# Redesigning a nanobody around a tryptophan on a helical target

A tryptophan stood out from one helix of the target, offering its broad indole ring to an approaching binder. Around it lay alanines, leucines and several arginines, with a second helical stretch completing the site. The target was a hemerythrin-like domain-containing protein from Sphingomonas, possibly just one domain of it, and the binder was a 119-residue nanobody. Nothing here was made or tested in a lab: the structures and binding outcomes were all computed.

Target sequence: MTPSTCLTRLDEHQATILGILQRGERLLKAPERDAPALARARWELARALLAYQGFKHRELFDPVAASGCPRRAPVARRLKGECEAVGESFRAYVAKWSAVSVLDCWAEYQPAALRLIAQVRDHLARERRETAALLTA

Starting nanobody: QVQLVESGGGLVQAGGTLKLSCAASGSTGDFLMMAWYRQAPGKQRELVASIILNVWILYADSVKGRFTISKDNAENTLYLRMNSLKPEDTAVYYCKAIVEDDDDFDDYWGQGTQVTVSS

Predicted starting complex, target first:
């Protein structure tokens, strides 16, 4: 896969994720507490993040780590580790908030959900920048 | 409708091993999550281990390295292998599944299986 094609596909994955996050944020800030719509957004996010993780590991982190390049291989391994850590944090979030009625725990749930959205946005932005640098170096 | 039936619980000495099974029957389409939870007397139900989207595995810190979750898709059965059991693992263990049905989500719980670890 060429660097240009890889960045285009990365941007497509991230656009999908960012759209889901925007909808989730709107639902969380709305006066109505639409728990079914929030659950739908959570599972859509889970699927999009899983697809994105698979893409990154298969098409970016693993090939670059295996390249033997002394400058780029350590960066790819670090980015892979950061990707895995975000995935673990997200899995814990999904397991917790799929086990309870969020309406019964709204005072805890709403800030936790907004923090998750902010964390994912920050991760995507850092990853896009570092991936672009990795592929152009 | 999905029905979950747990089995494999029992009495075991500390340091022992048990393997729990959760057989899923009925509509067995897309499982978003299958998980093991446990509830000790007087305590809140807690997550033990989960499989999310058939690939993401999560363990509670208290069981990491001792317990292994797995799923047999052909038999539609969730397993929990519990090694190095401790008295604090004593609880009723429940299987949970979340299933997507069109644009809706259905949660299913089993009736539970008792695990008792004696010192």
């Amino acid at each position: 896969m060429t660097p240009s094609t890889c960045l285009t596909r990365l941007d497509e994955h991230q656009a999908t994720i960012l759209g889901i996050l925007q909808r989730g944020e709107r639902l969380l800030k709305a006066p109505e507490r639409d728990a079914p719509a929030l659950a739908r957004a959570r599972w859509e996010l889970a699927r999009a993040l899983l697809a994105y993780q698979g893409f990154k590991h298969r098409e970016l982190f693993d090939p670059v780590a295996a390249s033997g390049c002394p400058r780029r291989a350590p960066v790819a391994r670090r980015l892979k580790g950061e990707c895995e850590a975000v995935g673990e944090s997200f899995r814990a979030y999904v397991a917790k908030w799929s086990a309870v009625s969020v309406l019964d725990c709204w005072a805890e749930y709403q800030p936790a959900a907004l923090r998750l959205i902010a964390q994912v946005r920050d991760h995507l932005a850092r990853e896009r920048r570092e991936t672009a640098a990795l592929l152009t170096a | 409708q999905v029905q979950l039936v747990e089995s494999g619980g029992g009495l075991v000495q500390a340091g022992g091993t048990l393997k729990l099974s959760c057989a899923a029957s009925g509509s067995t389409g897309d499982f978003l999550m299958m998980a093991w939870y446990r509830q000790a007397p007087g305590k809140q139900r807690e997550l033990v281990a989960s499989i999310i989207l058939n690939v993401w595995i999560l363990y509670a810190d208290s069981v990491k390295g001792r317990f292994t979750i797995s799923k047999d898709n052909a038999e539609n059965t969730l397993y929990l292998r519990m090694n190095s059991l401790k008295p604090e693992d004593t609880a009723v263990y429940y299987c949970k599944a979340i299933v997507e049905d069109d644009d809706d989500f259905d949660d299913y719980w089993g009736q539970g299986t008792q695990v008792t670890v004696s010192s």

Residues are numbered sequentially along each chain, not by an antibody scheme. The tryptophan was target Trp43, and in the starting model all three of the nanobody's binding loops (CDR1, CDR2 and CDR3) reached it. A script chose the mutations, and each variant was compared with the parent sequence, meaning the best design up to that point.

## p.Ile57Trp and p.Asp107Tyr

Binder Ile57, in CDR2, only grazed target Arg91, and Asp107, in CDR3, only grazed target Ser98. Judged against the starting design, replacing both with aromatics conferred improved predicted binding, and this variant became the parent sequence.

Trp57 and Tyr107 made the same faint contacts as their predecessors. The contacts did not explain the gain, and this comparison alone could not assign it to either mutation.

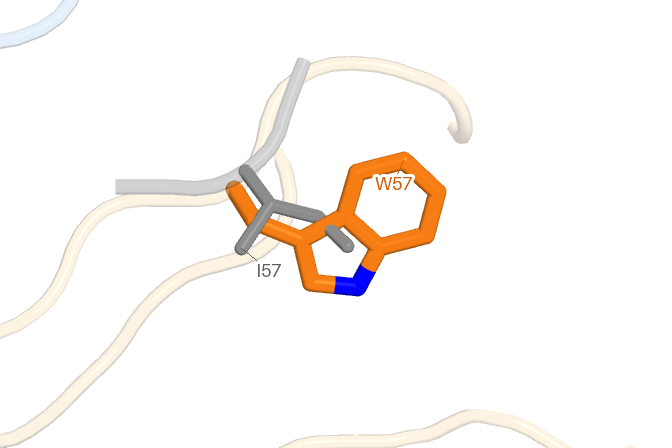
The p.Ile57Trp site, with the old side chain gray and the new one orange; target residues, blue in these close-ups, are too distant to appear here. In every panel, a dashed line is a polar contact in that particular model; the text goes by what most predictions agree on, which may be fewer bonds.

## p.Phe105Thr

Phe105, in CDR3, lay against target Ala39, Arg40 and Trp43. Once threonine took its place, predicted affinity was lower, and the parent sequence stayed.

Thr105 merely brushed Trp43. A small polar side chain probably could not cover the surface that the phenyl ring had, and new contacts from binder Ile98 to Trp43 and from Tyr107 to target Ser98 did not compensate.

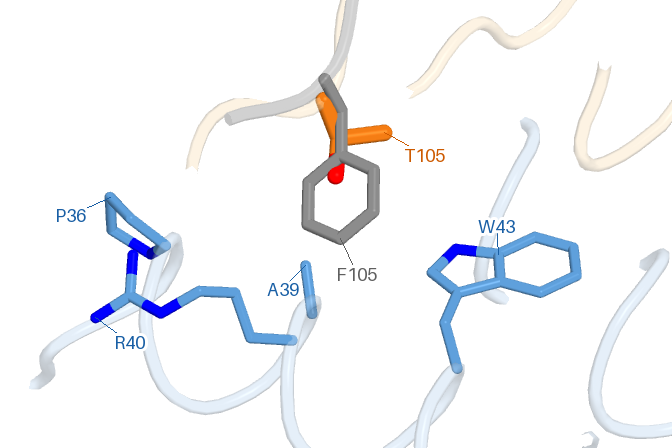
The p.Phe105Thr site with target Pro36, Ala39, Arg40 and Trp43.

## p.Leu32Arg

Leu32, in CDR1, rested on target Trp43. The arginine variant came out as likely to bind far more loosely than the parent sequence and was dropped.

It could not be placed reliably on the target, so there were no new contacts to read. Arginine can stack on tryptophan, but here it may have brought an unwelcome positive charge into a nonpolar contact near target Arg47.

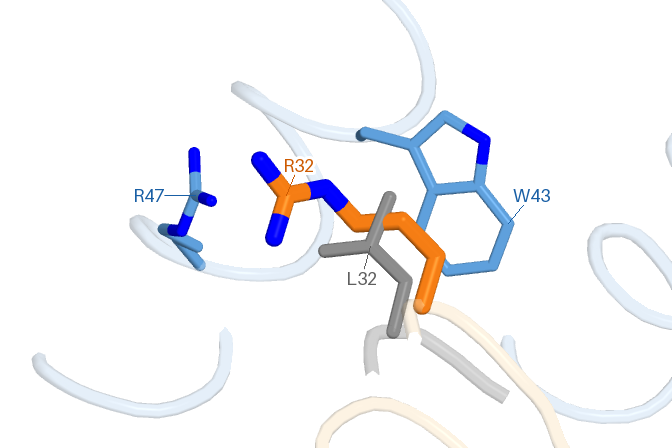
The p.Leu32Arg site with target Trp43 and Arg47.

## p.Tyr107Ile

Binder Tyr107 made only a glancing contact with target Ser98. Against the target, the isoleucine variant was predicted to perform worse than the parent sequence, so tyrosine remained.

Ile107 had no consistent contact with the target. A branched hydrocarbon may be a poor match for this polar rim, although so faint a lost contact was thin evidence for any explanation.

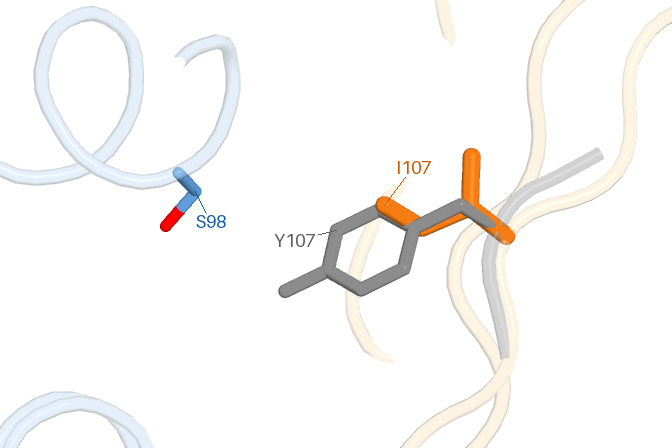
The p.Tyr107Ile site with target Ser98.

## p.Asp103Glu, p.Phe105Leu and p.Tyr107Phe

These mutations all fell in CDR3. In the parent sequence, the backbone of Asp103 hydrogen-bonded to target Arg40, Phe105 covered Ala39, Arg40 and Trp43, and Tyr107 skimmed Ser98. The binder bearing all three was expected to stick less well, and none was kept.

Leu105 reached the same target residues as phenylalanine had. However, Glu103 only grazed Arg40, Phe107 made no lasting contact, and binder Ile52 lost touch with target Val94. Small losses may have added up, but no single mutation could be blamed.

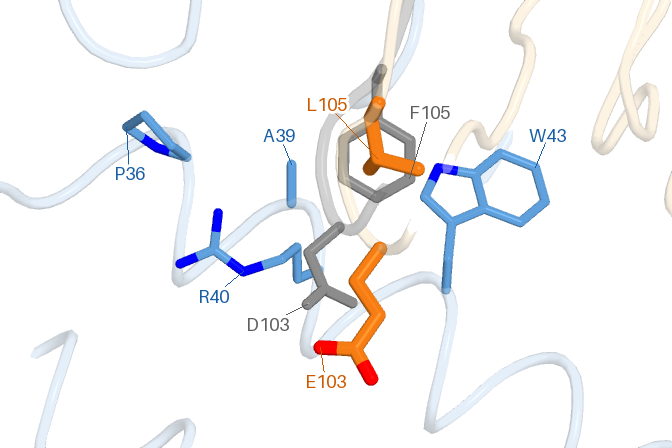
The p.Phe105Leu and p.Asp103Glu sites with target Pro36, Ala39, Arg40 and Trp43.

## p.Asn54Asp

Asn54 sat in CDR2 without any persistent target contact. Judged against the parent sequence, aspartate conferred essentially no change in predicted binding, and it was not adopted.

Asp54 was equally detached. Although the site was rich in arginine, a negative charge with no partner in reach apparently added little.

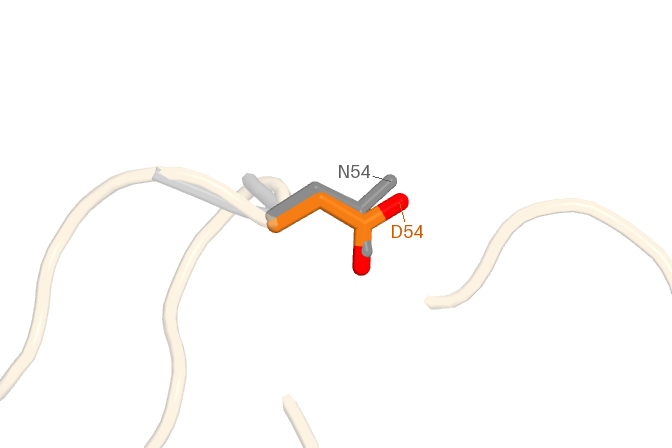
The p.Asn54Asp site, with no target residue near enough to be drawn.

## p.Met33Leu, p.Asp103Gln and p.Tyr107Asn

Met33, in CDR1, touched target Trp43 and Ala95. In CDR3, Asp103 made its backbone hydrogen bond to Arg40, and Tyr107 skimmed Ser98. With all three replaced, computed affinity was about the same, and the parent sequence stood.

Leu33 kept Trp43 but lost Ala95, Gln103 preserved the backbone bond, and Asn107 still brushed Ser98. Most contacts survived, which fitted the outcome, though opposing effects could also have cancelled.

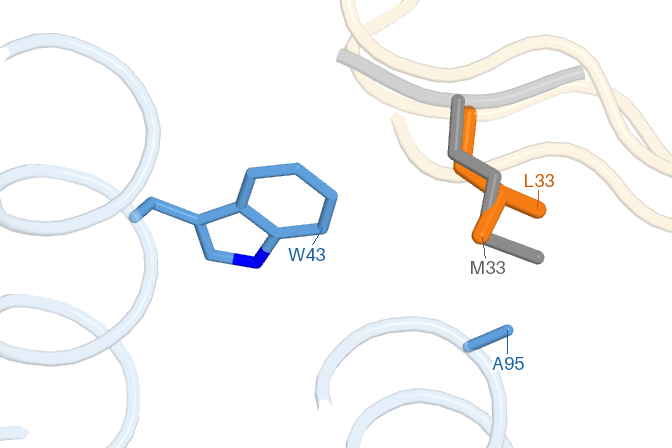
The p.Met33Leu site with target Trp43 and Ala95.

## p.Trp57Ile

This mutation restored the original residue in CDR2, where Trp57 had only grazed target Arg91. The variant emerged as likely tighter than the parent sequence and replaced it.

Ile57 grazed Arg91 too, and framework Tyr37 lost its contact with target Ala99, so the contacts offered no reason for the gain. The new parent sequence differed from the start only by p.Asp107Tyr, which suggested that tyrosine had supplied the first variant's benefit.

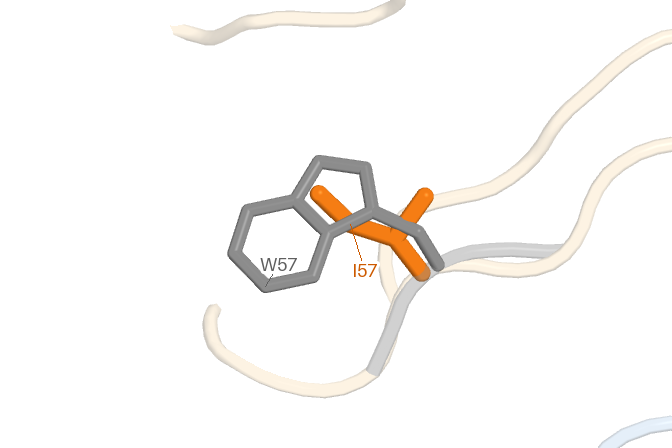
The p.Trp57Ile site, with no target residue close enough to be shown.

## p.Glu100Asp

Glu100, in CDR3, formed a salt bridge with target Arg47. The variant with the shorter aspartate performed worse than the parent sequence in the predictions and was set aside.

Yet Asp100 bridged to both Arg40 and Arg47. The shorter side chain may have imposed poorer geometry on the loop, but the contacts did not show why it lost. An extra salt bridge was no guarantee of a better design.

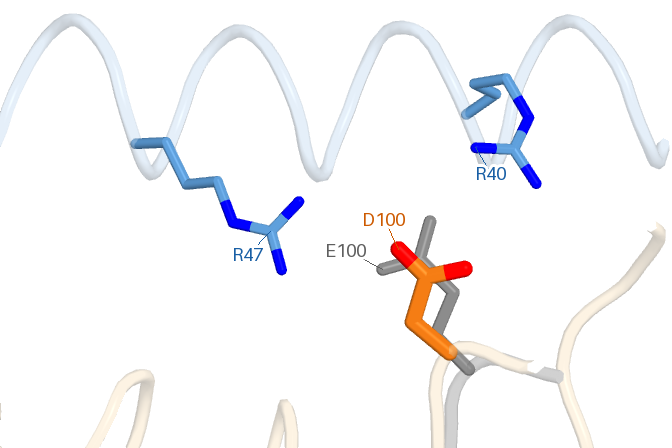
The p.Glu100Asp site with target Arg40 and Arg47.

## p.Met33Phe, p.Asp103Gly and p.Tyr107Glu

In the current parent sequence, CDR1 Met33 leaned on target Ala95, while in CDR3 the Asp103 backbone bonded to Arg40 and Tyr107 brushed Ser98. The binder bearing these three mutations was predicted to stick far worse and was discarded.

Phe33 reached both Trp43 and Ala95, and Glu107 still brushed Ser98. Binder Tyr37 regained target Ala99, and binder Lys96 gained a hydrogen bond to the backbone of target Ser98. Gly103, however, lost the bond to Arg40. Glycine may have loosened CDR3, but its effect was not isolated.

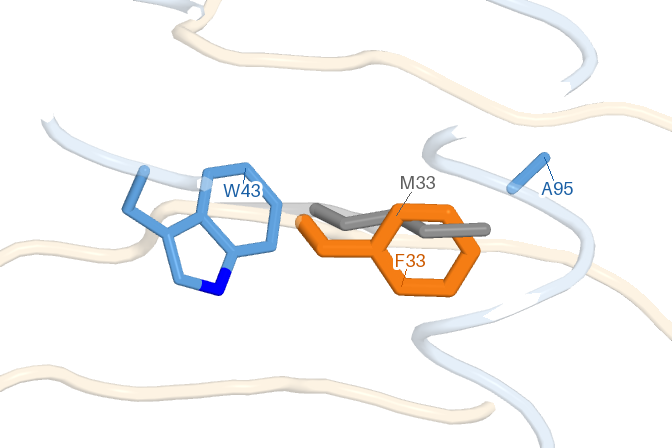
The p.Met33Phe site with target Trp43 and Ala95.

## p.Ile98Val

Binder Ile98, in CDR3, lay against target Ser98 in the parent sequence. Trimming it to valine conferred diminished predicted binding, so isoleucine stayed.

Val98 contacted Trp43 instead, while binder Tyr37 and Lys96 picked up contacts with target Ala99 and the Ser98 backbone. These shifts did not explain the decline, though the smaller side chain may have filled the space less completely.

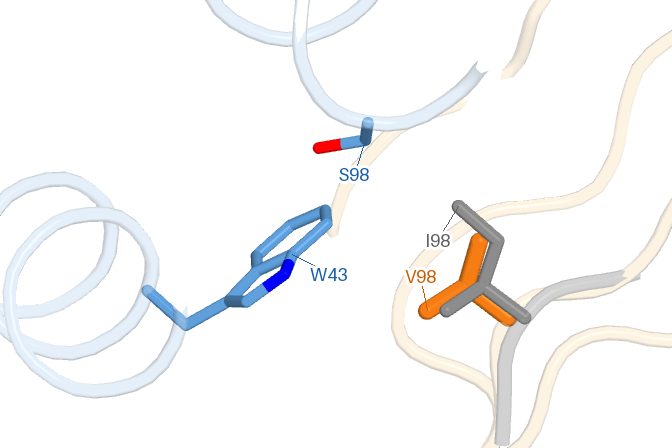
The p.Ile98Val site with target Trp43 and Ser98.

## p.Met33Phe, p.Ile52Leu and p.Tyr107Glu

CDR1 Met33 touched target Ala95, CDR2 Ile52 sat against Trp43, Arg91 and Val94, and CDR3 Tyr107 skimmed Ser98. Once these three mutations were in place, predicted affinity was far higher, and the variant became the parent sequence.

Phe33 now spread across Trp43, Val94, Ala95 and Ser98. Leu52 kept Trp43 and Val94 and exchanged Arg91 for Ala46 and Phe90, while Glu107 remained peripheral. In the framework, Tyr37 hydrogen-bonded to the target's Ala95 backbone and touched Ala99, and Leu47 met Ala95. Some contacts disappeared: binder Leu53 with Trp43, Trp56 with Ala46, and Ile98 with Ser98.

The same Phe33 and Glu107 had fared very badly alongside Gly103 and Ile52. Leucine, which branches farther from the backbone than isoleucine, may have let the phenyl ring settle more fully between the helices. Retaining Asp103 could also have mattered, so the credit belonged to the combination.

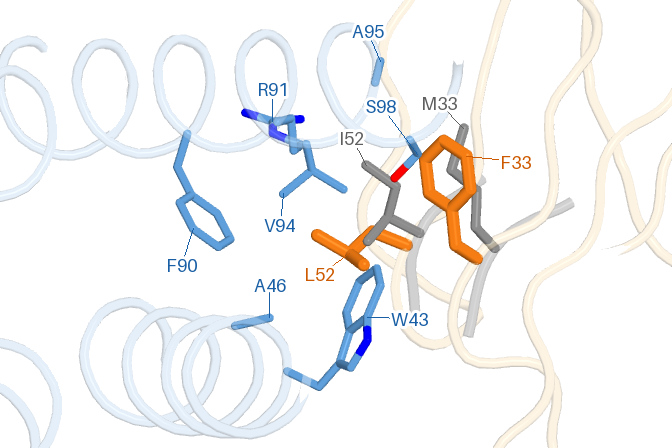
The p.Ile52Leu and p.Met33Phe sites with target Trp43, Ala46, Phe90, Arg91, Val94, Ala95 and Ser98.

## p.Leu52Ala and p.Trp56Gln

Both positions lay in CDR2. Leu52 contacted target Trp43, Ala46, Phe90 and Val94. Trp56 nestled among Leu49, Leu50, Gln53, Gly87, Phe90 and Arg91, and hydrogen-bonded to Gln53. The double variant was computed to be much looser than the parent sequence and was not kept.

No dependable model of the complex emerged. Together the mutations probably removed too much nonpolar bulk from between the helices, although their shares could not be separated.

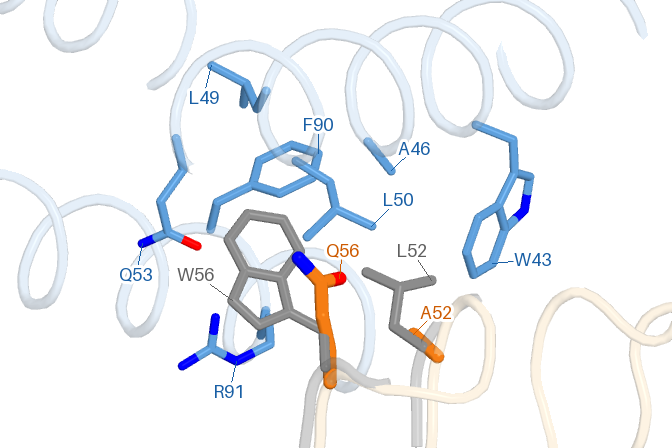
The p.Trp56Gln and p.Leu52Ala sites with target Trp43, Ala46, Leu49, Leu50, Gln53, Phe90 and Arg91.

## p.Leu52Arg

Here Leu52 alone was changed, in its nonpolar niche of target Trp43, Ala46, Phe90 and Val94. The arginine variant was predicted to perform far worse than the parent sequence, and leucine was retained.

Its position on the target was too uncertain to interpret. A long, charged side chain would likely be costly to bury there, especially near target Arg47 and Arg91.

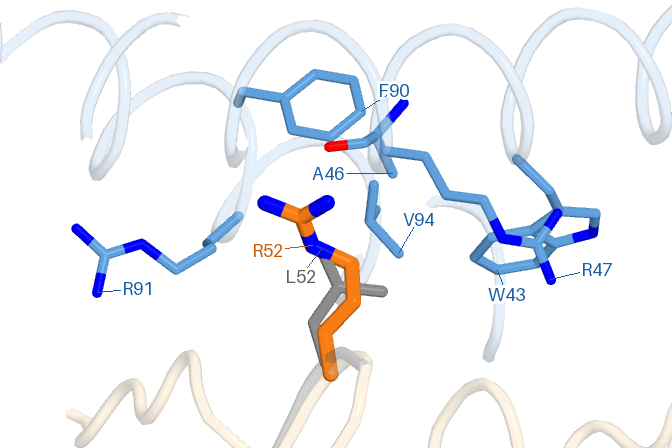
The p.Leu52Arg variant laid onto the parent sequence's pose, with target Trp43, Ala46, Arg47, Phe90, Arg91 and Val94.

## p.Trp56Tyr

Trp56 spanned target Leu49, Leu50, Gly87, Phe90 and Arg91, with its hydrogen bond to Gln53. The binder bearing tyrosine there was expected to stick far worse than the parent sequence, which again remained.

This variant also lacked a trustworthy binding arrangement. Being aromatic was apparently not enough: tyrosine has a smaller ring system and holds its hydrogen-bond donor in a different place.

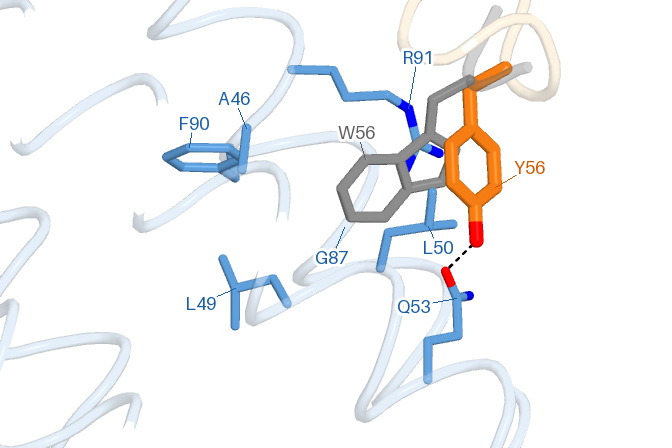
The p.Trp56Tyr site with target Ala46, Leu49, Leu50, Gln53, Gly87, Phe90 and Arg91.

## The resulting design

The best design overall differed from the start by p.Met33Phe, p.Ile52Leu and p.Asp107Glu, the last reached by way of tyrosine. It was predicted to bind far better than the starting nanobody, with a confidently modelled interface.

Final sequence: QVQLVESGGGLVQAGGTLKLSCAASGSTGDFLFMAWYRQAPGKQRELVASILLNVWILYADSVKGRFTISKDNAENTLYLRMNSLKPEDTAVYYCKAIVEDDDDFDEYWGQGTQVTVSS

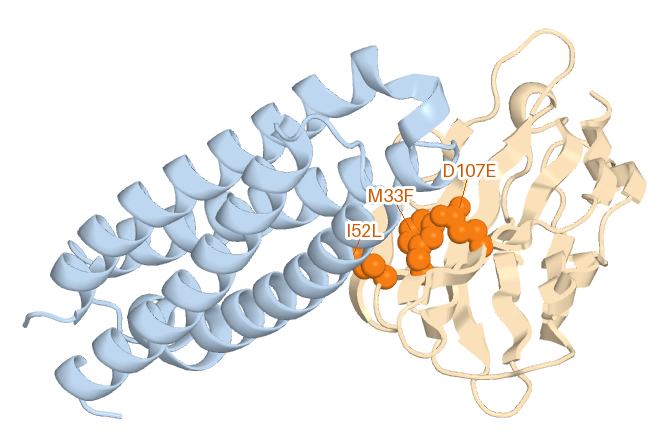
The whole final complex, with the target pale blue, the binder pale orange and the side chains that differ from the start as orange spheres.

## What this target wants from a binder

The predictions favored a close nonpolar fit around target Trp43, supplied by binder Leu32, Phe33, Leu52, Ile98 and Phe105. Phe33 and Leu52 were favored in combination, with Asp103 retained and Glu107 present. Binder Trp56 appeared to be another anchor, covering target Leu49, Leu50 and Phe90 while hydrogen-bonding to Gln53.

Charge was accommodated at the edges, where binder Glu100 paired with target Arg47 and the untested Lys64 paired with target Glu88. Binder position 54 tolerated aspartate, position 57 did better with isoleucine than tryptophan, and position 107 appeared to suit side chains with a polar tip, depending on context.

The predictions argued against arginine at binder positions 32 and 52, and against the smaller replacements tried at 56, 98, 100 and 105. Above all, they favored nonpolar side chains shaped to fill the space around Trp43 and between the helices.